# What Makes a Minibinder Suit TsaE

The target is the bacterial tRNA threonylcarbamoyladenosine biosynthesis protein TsaE.

Target sequence: MKLAEKNMSTNWVSHSVADTHKLAGSIASYIRPGDVLALCGTLASGKTTFVQGLCKSLGVSAPVNSPTFTLINEYSGKFPIYHFDCYRLESEEELFSLGYEEYFYGEGVVLIEWADRIRSLLPDYSIALTFHHDFSQETSRKIILECQDARQELCDSLL

Starting binder sequence: MPKFKTPDEAYEAILKLAFKFGKAKKLSEAEEKEAEKAAEELMKFESEEEREKYVKEFFEKLQ

Predicted structure:
């Protein structure tokens, strides 16, 4: 059965914070109002570093830190940016109480760390990035981007 | 090992020690989850010596 699946995939190897910020900058050029980025990966795999680089490229001047304890931070850049962190989410009811649909299906840009914990709530058009440690070096990460055919430019920009 | 402010910092410290002791192999998904639990436990210790000892024992158990 074909759902609105992510048919485009590419990967990127980062060896530093600067490399991850460079990836984020490349992606930032194609970000549109209403985009949802689903960021998955283990602790210290580069998710927050990517968010910091992306927000900087999108014109956010305020400090960007993960909202691990508060669930959501809001930033102002080229457009409103809503930064979620689902690490400490105990149930999806916390998102329901927040009115998450206004964010996920709205006109801002949504960045979701630990998005695999709410996979069923993610829009079909969400852009997925999966962060892996690359144990060939302590600072190396492999980042896999997946998106729908309609967003092919995202994958092409990283080749 | 200094006292950590976040689970990410604790996990990074575990990785640094894994590389130092030559045990930084590709971890299975189950081993990564155990390392995440260890990172959270590691945040509870008050002394650097206790944290380092805990991490060494953690990796000995993974063998």
């Amino acid at each position: 059965m074909k759902l609105a699946e992510k048919n485009m995939s590419t990967n990127w190897v980062s060896h530093s914070v600067a490399d991850t910020h460079k990836l984020a900058g490349s992606i930032a050029s194609y970000i549109r109002p209403g985009d949802v980025l689903a960021l998955c990966g283990t602790l210290a795999s580069g998710k927050t570093t990517f968010v910091q680089g992306l927000c900087k490229s999108l014109g956010v001047s305020a400090p960007v830190n993960s909202p691990t304890f508060t669930l959501i931070n809001e930033y102002s850049g080229k457009f409103p940016i809503y930064h979620f962190d689902c690490y400490r989410l105990e149930s999806e009811e916390e998102l329901f109480s927040l009115g998450y649909e206004e964010y996920f299906y709205g006109e801002g840009v949504v960045l979701i760390e630990w998005a695999d914990r709410i996979r069923s709530l993610l829009p079909d058009y969400s852009i997925a990035l999966t962060f892996h440690h690359d144990f060939s070096q302590e600072t190396s990460r492999k980042i896999i981007l997946e998106c729908q055919d309609a967003r092919q430019e995202l994958c092409d920009s990283l080749l | 090992m200094p006292k950590f402010k976040t689970p990410d910092e604790a996990y990074e410290a575990i990785l640094k020690l894994a590389f130092k002791f030559g045990k930084a192999k590709k971890l299975s998904e189950a081993e990564e989850k155990e390392a995440e639990k260890a990172a959270e436990e590691l945040m509870k210790f008050e002394s650097e010596e206790e944290r380092e000892k805990y991490v060494k024992e953690f990796f000995e158990k993974l063998q």

All structures here are predicted, and each effect is a model's estimate of how good the interface is, with no experiment behind it.

## 1. Variant E36L

The starting design is the first baseline, meaning the best design so far. Glu36 sits on the binder's third helix and packs against Leu43 in a target loop. The mutation replaces its acid with a greasy leucine.

The variant ranks far worse, so the baseline stands. The model finds no trustworthy placement for Leu36, so there are no new contacts to interpret. The change does remove a negative charge, which may matter more here than the chance to pair with a greasy neighbor.

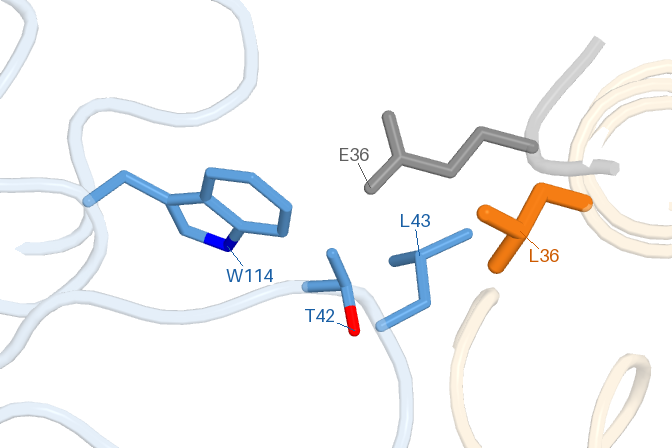
E36L, with the old side chain in gray, the new one in orange, and target residues Thr42, Leu43 and Trp114 in blue. The close-ups each come from a single predicted structure, whose polar contacts are dashed; the text goes by what most predictions agree on, which may be fewer bonds.

## 2. Variant K16A

Binder Lys16, on the first helix, lies against target Glu138. K16A trims this long, positively charged side chain to a small, neutral one.

Computed binding goes down, and the baseline is unchanged. The pose of Ala16 is uncertain, but alanine can neither reach as far as lysine nor offer a positive charge to the acidic Glu138, which probably contributes.

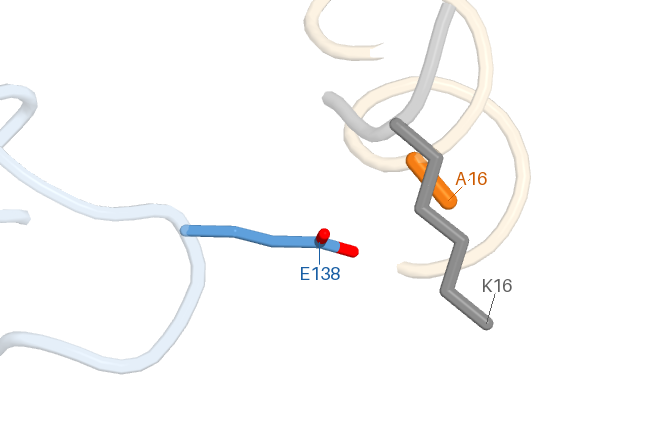
K16A, drawn with target residue Glu138.

## 3. Variant L27M

Leu27 is on the binder's second helix, packed against target Phe135. The mutation swaps it for methionine, which is also greasy but more flexible.

The calculation favors this variant, and Met27 joins the baseline. Oddly, the new side chain makes only slight contact with Phe135, less than leucine did. The contacts therefore do not explain the gain.

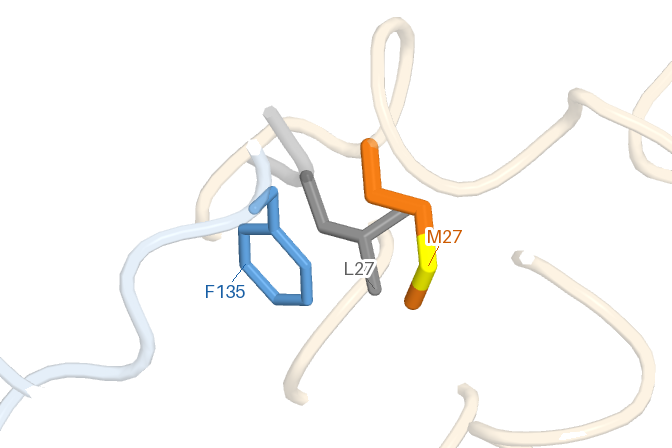
L27M, drawn with target residue Phe135.

## 4. Variant F21L, E32D, A39E, S47D

Four mutations arrive together. On the binder, Phe21 (first helix) and Ser47 (a loop) have no lasting contact with the target. Glu32 and Ala39, both on the third helix, touch it lightly: Glu32 at Thr42 and Phe135, Ala39 at Leu43.

The combination is predicted to diminish binding severely, and none of it is kept. No reliable pose emerges for any of the four new residues. The harm cannot be assigned to one of them, and the contacts offer no explanation.

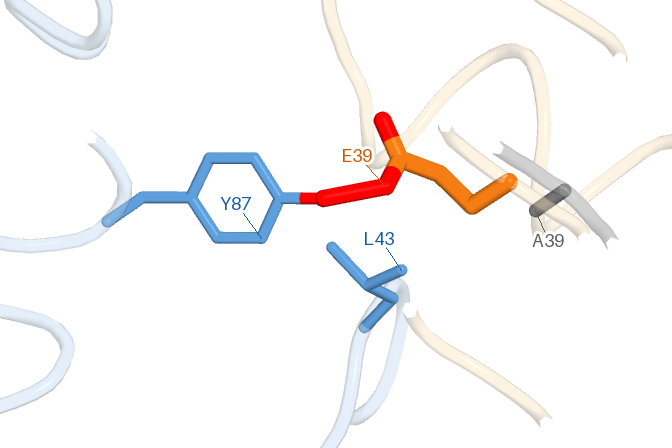
A39E, drawn with target residues Leu43 and Tyr87.

## 5. Variant P7I

Pro7 sits on the binder's first helix and packs against Leu43 and Tyr87 of the target. P7I keeps a greasy side chain but gives up proline's rigid ring.

This variant ranks worse, and proline stays in the baseline. Ile7 rests on the same two target residues, so the contact list does not account for the drop.

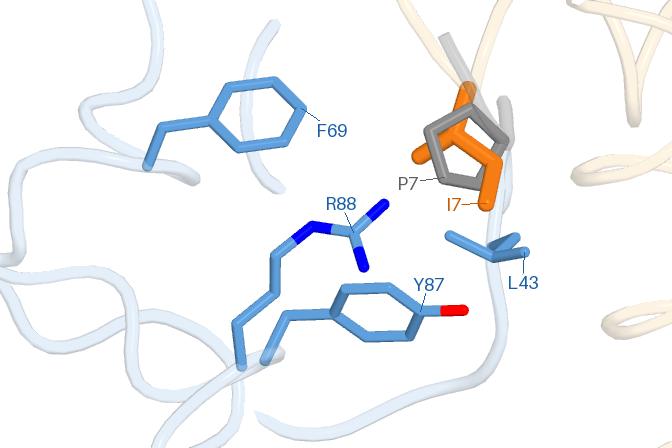
P7I, drawn with target residues Leu43, Phe69, Tyr87 and Arg88.

## 6. Variant S28E

Ser28, on the binder's second helix, has no steady contact with the target. The mutation installs a longer, negatively charged glutamate.

S28E is predicted to boost binding and becomes part of the baseline. Glu28 now packs against target Phe135. Its greater length plausibly lets it reach a surface that serine could not.

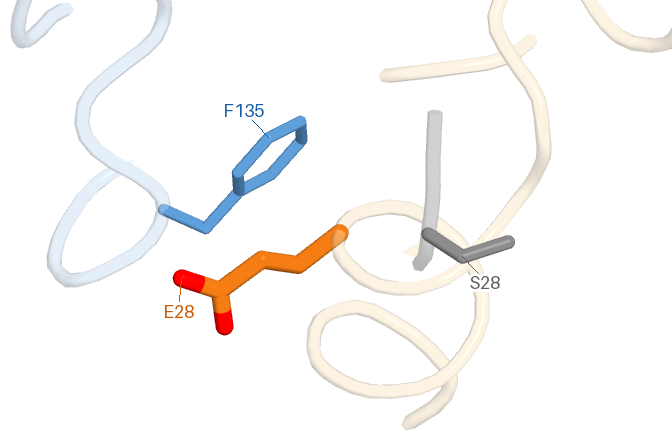
S28E, with the old binder laid onto the new pose and target residue Phe135 drawn.

## 7. Variant A30L

Ala30 lies in a binder loop, away from any steady target contact. A30L puts a much larger greasy side chain there.

The calculation scarcely distinguishes this variant from the baseline, which is left alone. Leu30 does not contact the target either. Elsewhere on the binder, Asp8 and Tyr11 no longer pack against target Ala44, and Leu15 no longer packs against Glu138, yet the ranking holds steady.

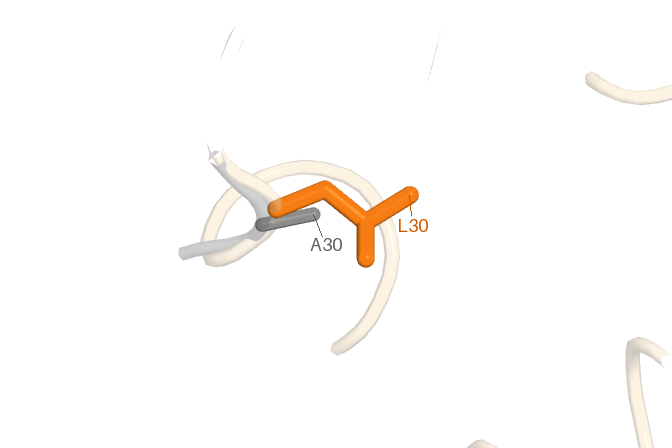
A30L, where no target residue lies close enough to be drawn.

## 8. Variant K16A

The lysine-to-alanine mutation returns, now on a baseline carrying Met27 and Glu28. As before, binder Lys16 packs against target Glu138.

Computed binding again goes down, and lysine is retained. Ala16 only grazes Glu138, consistent with the loss of a long, oppositely charged partner. Binder Glu36 also shifts: it loses a hydrogen bond to target Thr42, but packs on that residue and gains a hydrogen bond to the backbone of Leu43.

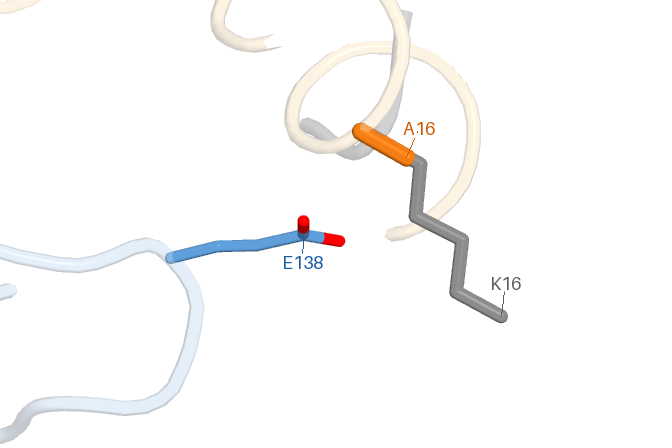
K16A, drawn with target residue Glu138.

## 9. Variant A38L

Ala38 is on the binder's third helix and makes no steady contact with the target. The mutation enlarges it to leucine.

The variant ranks worse and is not carried forward. Leu38 has no steady target contact either, so the interface gives no reason for the decline. Any effect would have to be indirect.

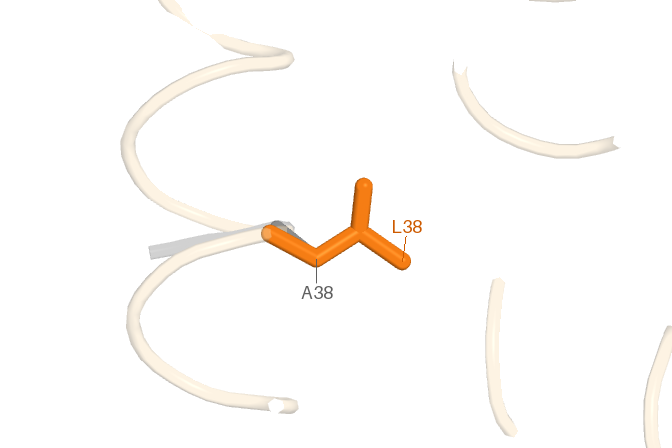
A38L, where no target residue lies close enough to be drawn.

## 10. Variant E12L, M27L, A30L, A38L

This variant groups four mutations. Binder Glu12, on the first helix, packs against target Ala44 and forms a salt bridge with Arg141, but also sits near the like-charged Glu138. Met27 packs against Phe135 and reverts to leucine. Ala30 and Ala38 remain without steady target contact.

The calculation favors the set, and all four mutations enter the baseline. Leu12 still packs against Ala44, and Leu27 against Phe135, while Leu30 and Leu38 stay clear of the target. Elsewhere, Phe19 gains packing on Ser136 and Glu36 on Tyr87, though Glu36 loses a hydrogen bond to Thr42 and Asp8 now lies near the like-charged Glu113.

Removing the Glu12–Glu138 repulsion may help, but it also costs the salt bridge. E12L has not been tested alone, so the credit belongs to the group.

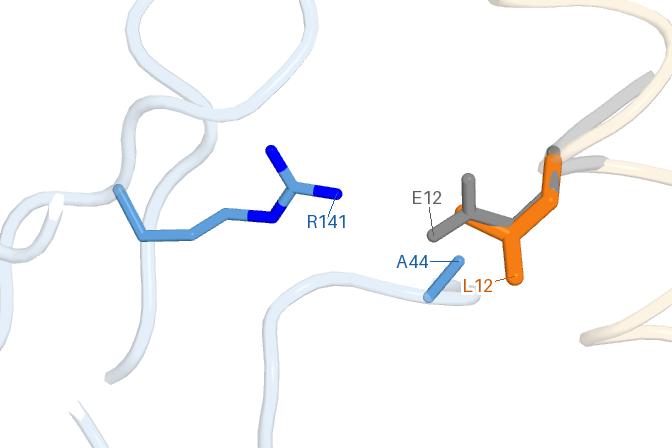
E12L, drawn with target residues Ala44 and Arg141.

## 11. Variant P7R, K16R, E28R, E40D

Three of these binder mutations introduce arginine, and the fourth shortens an acid. Pro7 packs against target Leu43 and Tyr87, Lys16 against Glu138, and Glu28 against Phe135. Glu40, on the third helix, hydrogen-bonds to Tyr87.

Binding is predicted to fall steeply, and the baseline does not move. Arg7, Arg16 and Arg28 keep the old packing, but Arg7 now sits near target Arg88, where like charges should repel. Asp40 has no steady contact, and binder Glu36 loses its salt bridge with target Arg117. Which mutation does the most damage remains open.

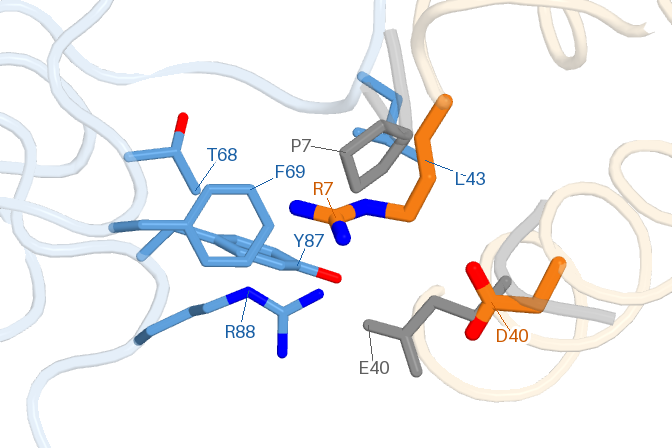
P7R and E40D, drawn with target residues Leu43, Thr68, Phe69, Tyr87 and Arg88.

## 12. Variant P7N, D8R, K16H, E36K

All four changes alter polarity or charge. Pro7 and Lys16 have the contacts just described. Asp8, on the first helix, packs on target Ala44 and hydrogen-bonds to its backbone, with the like-charged Glu113 nearby. Glu36 packs on Leu43, Tyr87 and Trp114 and forms a salt bridge with Arg117.

The calculation strongly disfavors this group, and nothing is adopted. New polar contacts do form: Asn7 hydrogen-bonds to Tyr87, Arg8 to Thr49, and His16 to Glu138. But Lys36 trades an attraction to Arg117 for a likely repulsion, and binder Glu40 loses its hydrogen bond to Tyr87. The separate contributions are unknown.

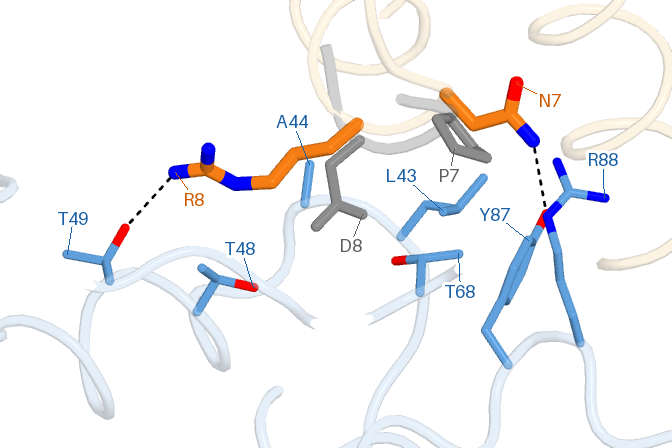
P7N and D8R, drawn with target residues Leu43, Ala44, Thr48, Thr49, Thr68, Tyr87 and Arg88.

## 13. Variant E40D

Here E40D is tried alone. Binder Glu40 hydrogen-bonds to target Tyr87, and aspartate keeps the charge on a shorter side chain.

The variant ranks worse, leaving glutamate in place. Asp40 still hydrogen-bonds to Tyr87, and binder Pro7 even gains packing on target Thr68. The listed contacts do not reveal why the shorter acid is less suitable.

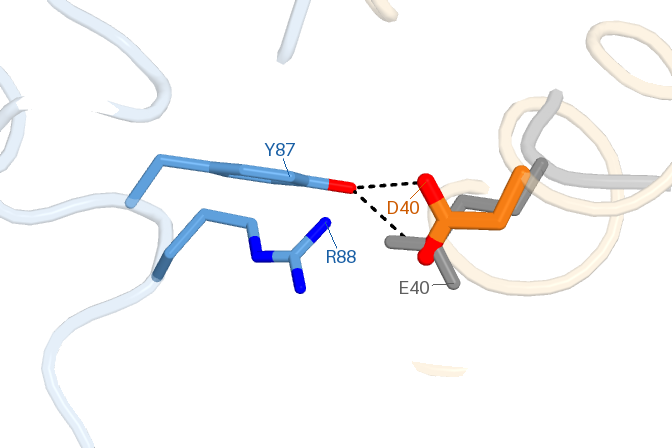
E40D, drawn with target residues Tyr87 and Arg88.

## 14. Variant A24P

Ala24 is on the binder's second helix and lightly touches target Phe135. The mutation brings in proline, a rigid residue that often disturbs helices.

Computed binding is essentially level, and alanine is kept. Pro24 makes the same light contact with Phe135, in keeping with a position that contributes little to the interface.

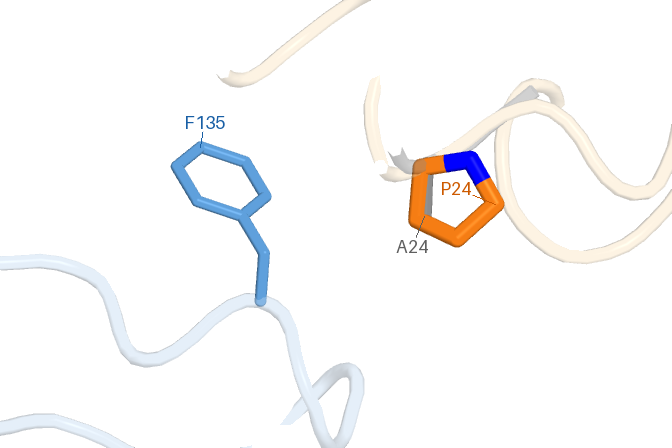
A24P, drawn with target residue Phe135.

## 15. Variant F19R

Phe19, on the binder's first helix, packs across target residues Phe135, Ser136, Gln137 and Glu138. F19R replaces its aromatic ring with a long, positively charged side chain.

The mutation is predicted to diminish binding greatly, and phenylalanine remains. Arg19 gains a salt bridge with Glu138 and a hydrogen bond to the backbone of Phe135, yet it packs only on Glu138. The new polar contacts apparently do not make up for the lost aromatic packing.

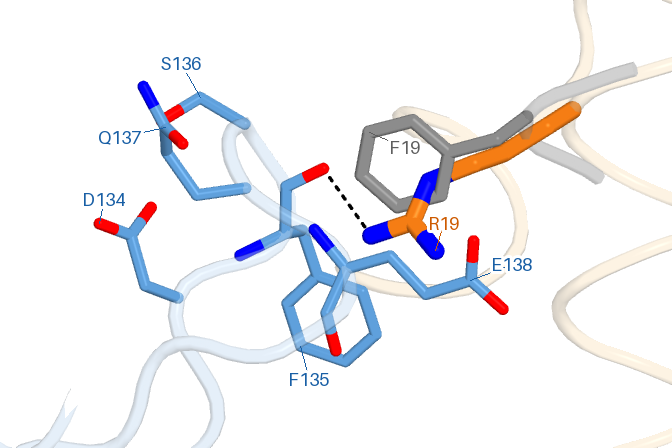
F19R, drawn with target residues Asp134, Phe135, Ser136, Gln137 and Glu138.

## 16. Variant K16A

K16A is tried once more, this time with Leu12, Leu27, Leu30 and Leu38 in the baseline. Binder Lys16 still packs against target Glu138.

This time the variant ranks about level with the baseline, which keeps its lysine. Ala16 again touches Glu138 only lightly. Lysine's advantage therefore seems to depend on the surrounding sequence, though the contacts do not show how.

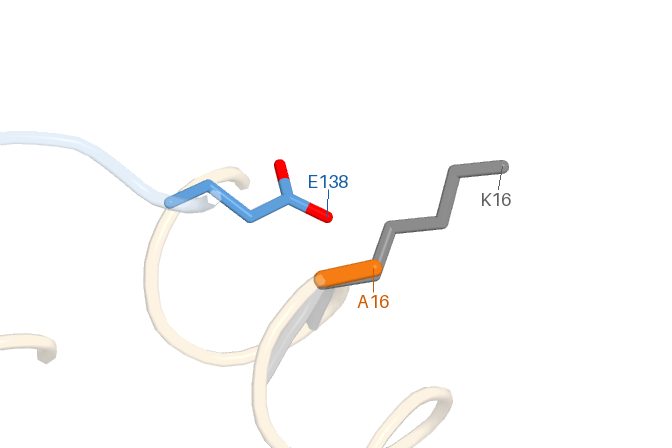
K16A, drawn with target residue Glu138.

## 17. Variant K5L, L12K, F19Y, E36P

Four binder positions change. Lys5, in a loop, lightly touches target Phe69, and Leu12 packs on Ala44. Phe19 spans Phe135 to Glu138. Glu36 packs on Leu43, Tyr87 and Trp114 and pairs with Arg117.

The group ranks far worse, and the baseline holds. Leu5 has no steady contact, while Lys12 still packs on Ala44. Tyr19 hydrogen-bonds to the backbone of Phe135 and Gln137, but no longer packs on Phe135 or Ser136. Pro36 loses Trp114 and, lacking a charge, the salt bridge. That last loss is a plausible contributor, not an isolated cause.

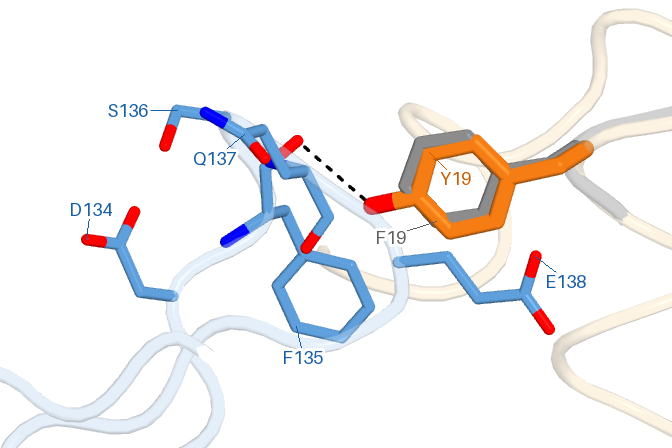
F19Y, drawn with target residues Asp134, Phe135, Ser136, Gln137 and Glu138.

## 18. Variant L15H, K16N, E28W, E32L

On the binder's first helix, Leu15 packs on target Phe135 and Glu138, and Lys16 on Glu138. Glu28, on the second helix, packs on Phe135, and Glu32, on the third, on Thr42. All four are replaced at once.

Predicted binding drops heavily, and no mutation is retained. None of the new side chains has a dependable pose, so neither the cause nor the culprit can be read from contacts.

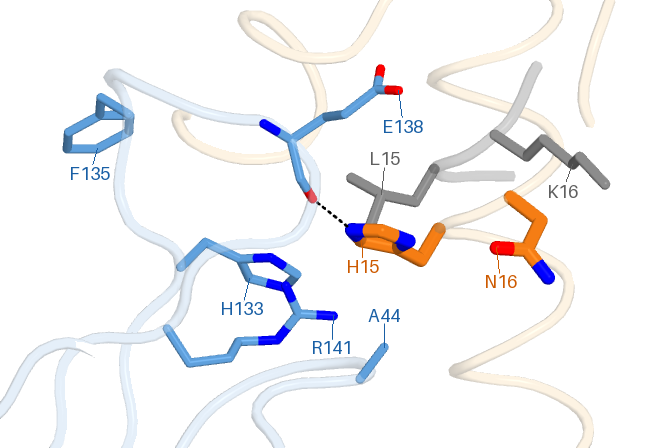
L15H and K16N, drawn with target residues Ala44, His133, Phe135, Glu138 and Arg141.

## 19. Variant E28L

Binder Glu28 packs against target Phe135. E28L exchanges the acid for a greasy side chain of broadly similar size.

The calculation disfavors it by a wide margin, so glutamate stays. Leu28 also packs against Phe135, so contact alone cannot explain the result. The loss of charge and polarity may matter, although no charged target partner is identified.

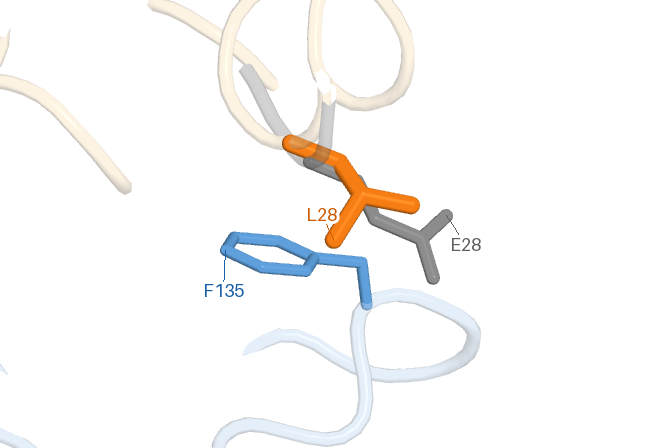
E28L, drawn with target residue Phe135.

## The final design

The best design overall is the baseline set by the E12L, M27L, A30L, A38L variant. It differs from the start by E12L, S28E, A30L and A38L, since position 27 is back to leucine. It is predicted to bind far better than the starting design.

Final binder sequence: MPKFKTPDEAYLAILKLAFKFGKAKKLEELEEKEAEKLAEELMKFESEEEREKYVKEFFEKLQ

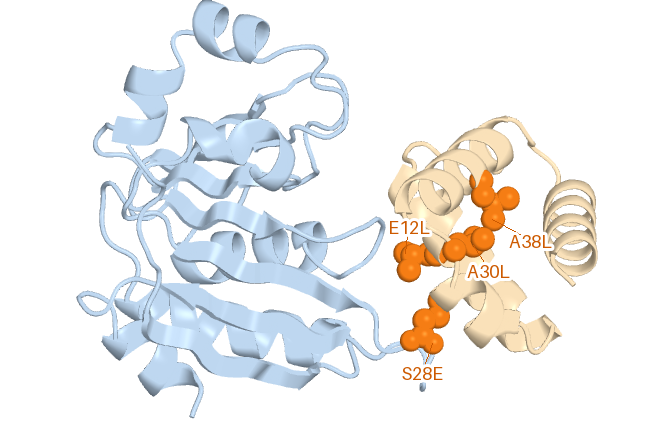
The whole final complex, with the target in pale blue, the binder in pale orange, and the side chains that differ from the start as orange spheres.

## What this target wants from a binder

The predictions favor a greasy, aromatic first helix facing the target loop from Phe135 to Glu138. Phe19 is the clearest case: arginine alone is far worse there despite its new polar contacts, and tyrosine appears only in a failing group. Leu15 and Tyr11 also pack in this region, but Leu15 was changed only within a group and Tyr11 never.

Around target Leu43 and Tyr87, the predictions favor Pro7 over isoleucine. Arginine and asparagine at that position appear only in groups that rank far worse. Asp8 likewise has just one grouped test against it.

On the third helix, they favor an acid at position 36, near target Arg117. Leucine alone is far worse, while lysine and proline fall within losing groups. At position 40, glutamate is preferred to the shorter aspartate.

Position 28 favors glutamate over both serine and leucine, for reasons the contacts leave unclear. Lys16 suits acidic Glu138, but its benefit over alanine disappears in the final background. Leucine at position 12 is promising but unproven alone, and position 27 accepts leucine or methionine.

Away from the target, greasy additions need caution: A30L alone is neutral and A38L alone is unfavorable, though both sit in the best design. Above all, the predictions advise against giving up Phe19's aromatic packing or Glu36's negative charge, and against assuming that a new hydrogen bond or salt bridge will repay what it replaces.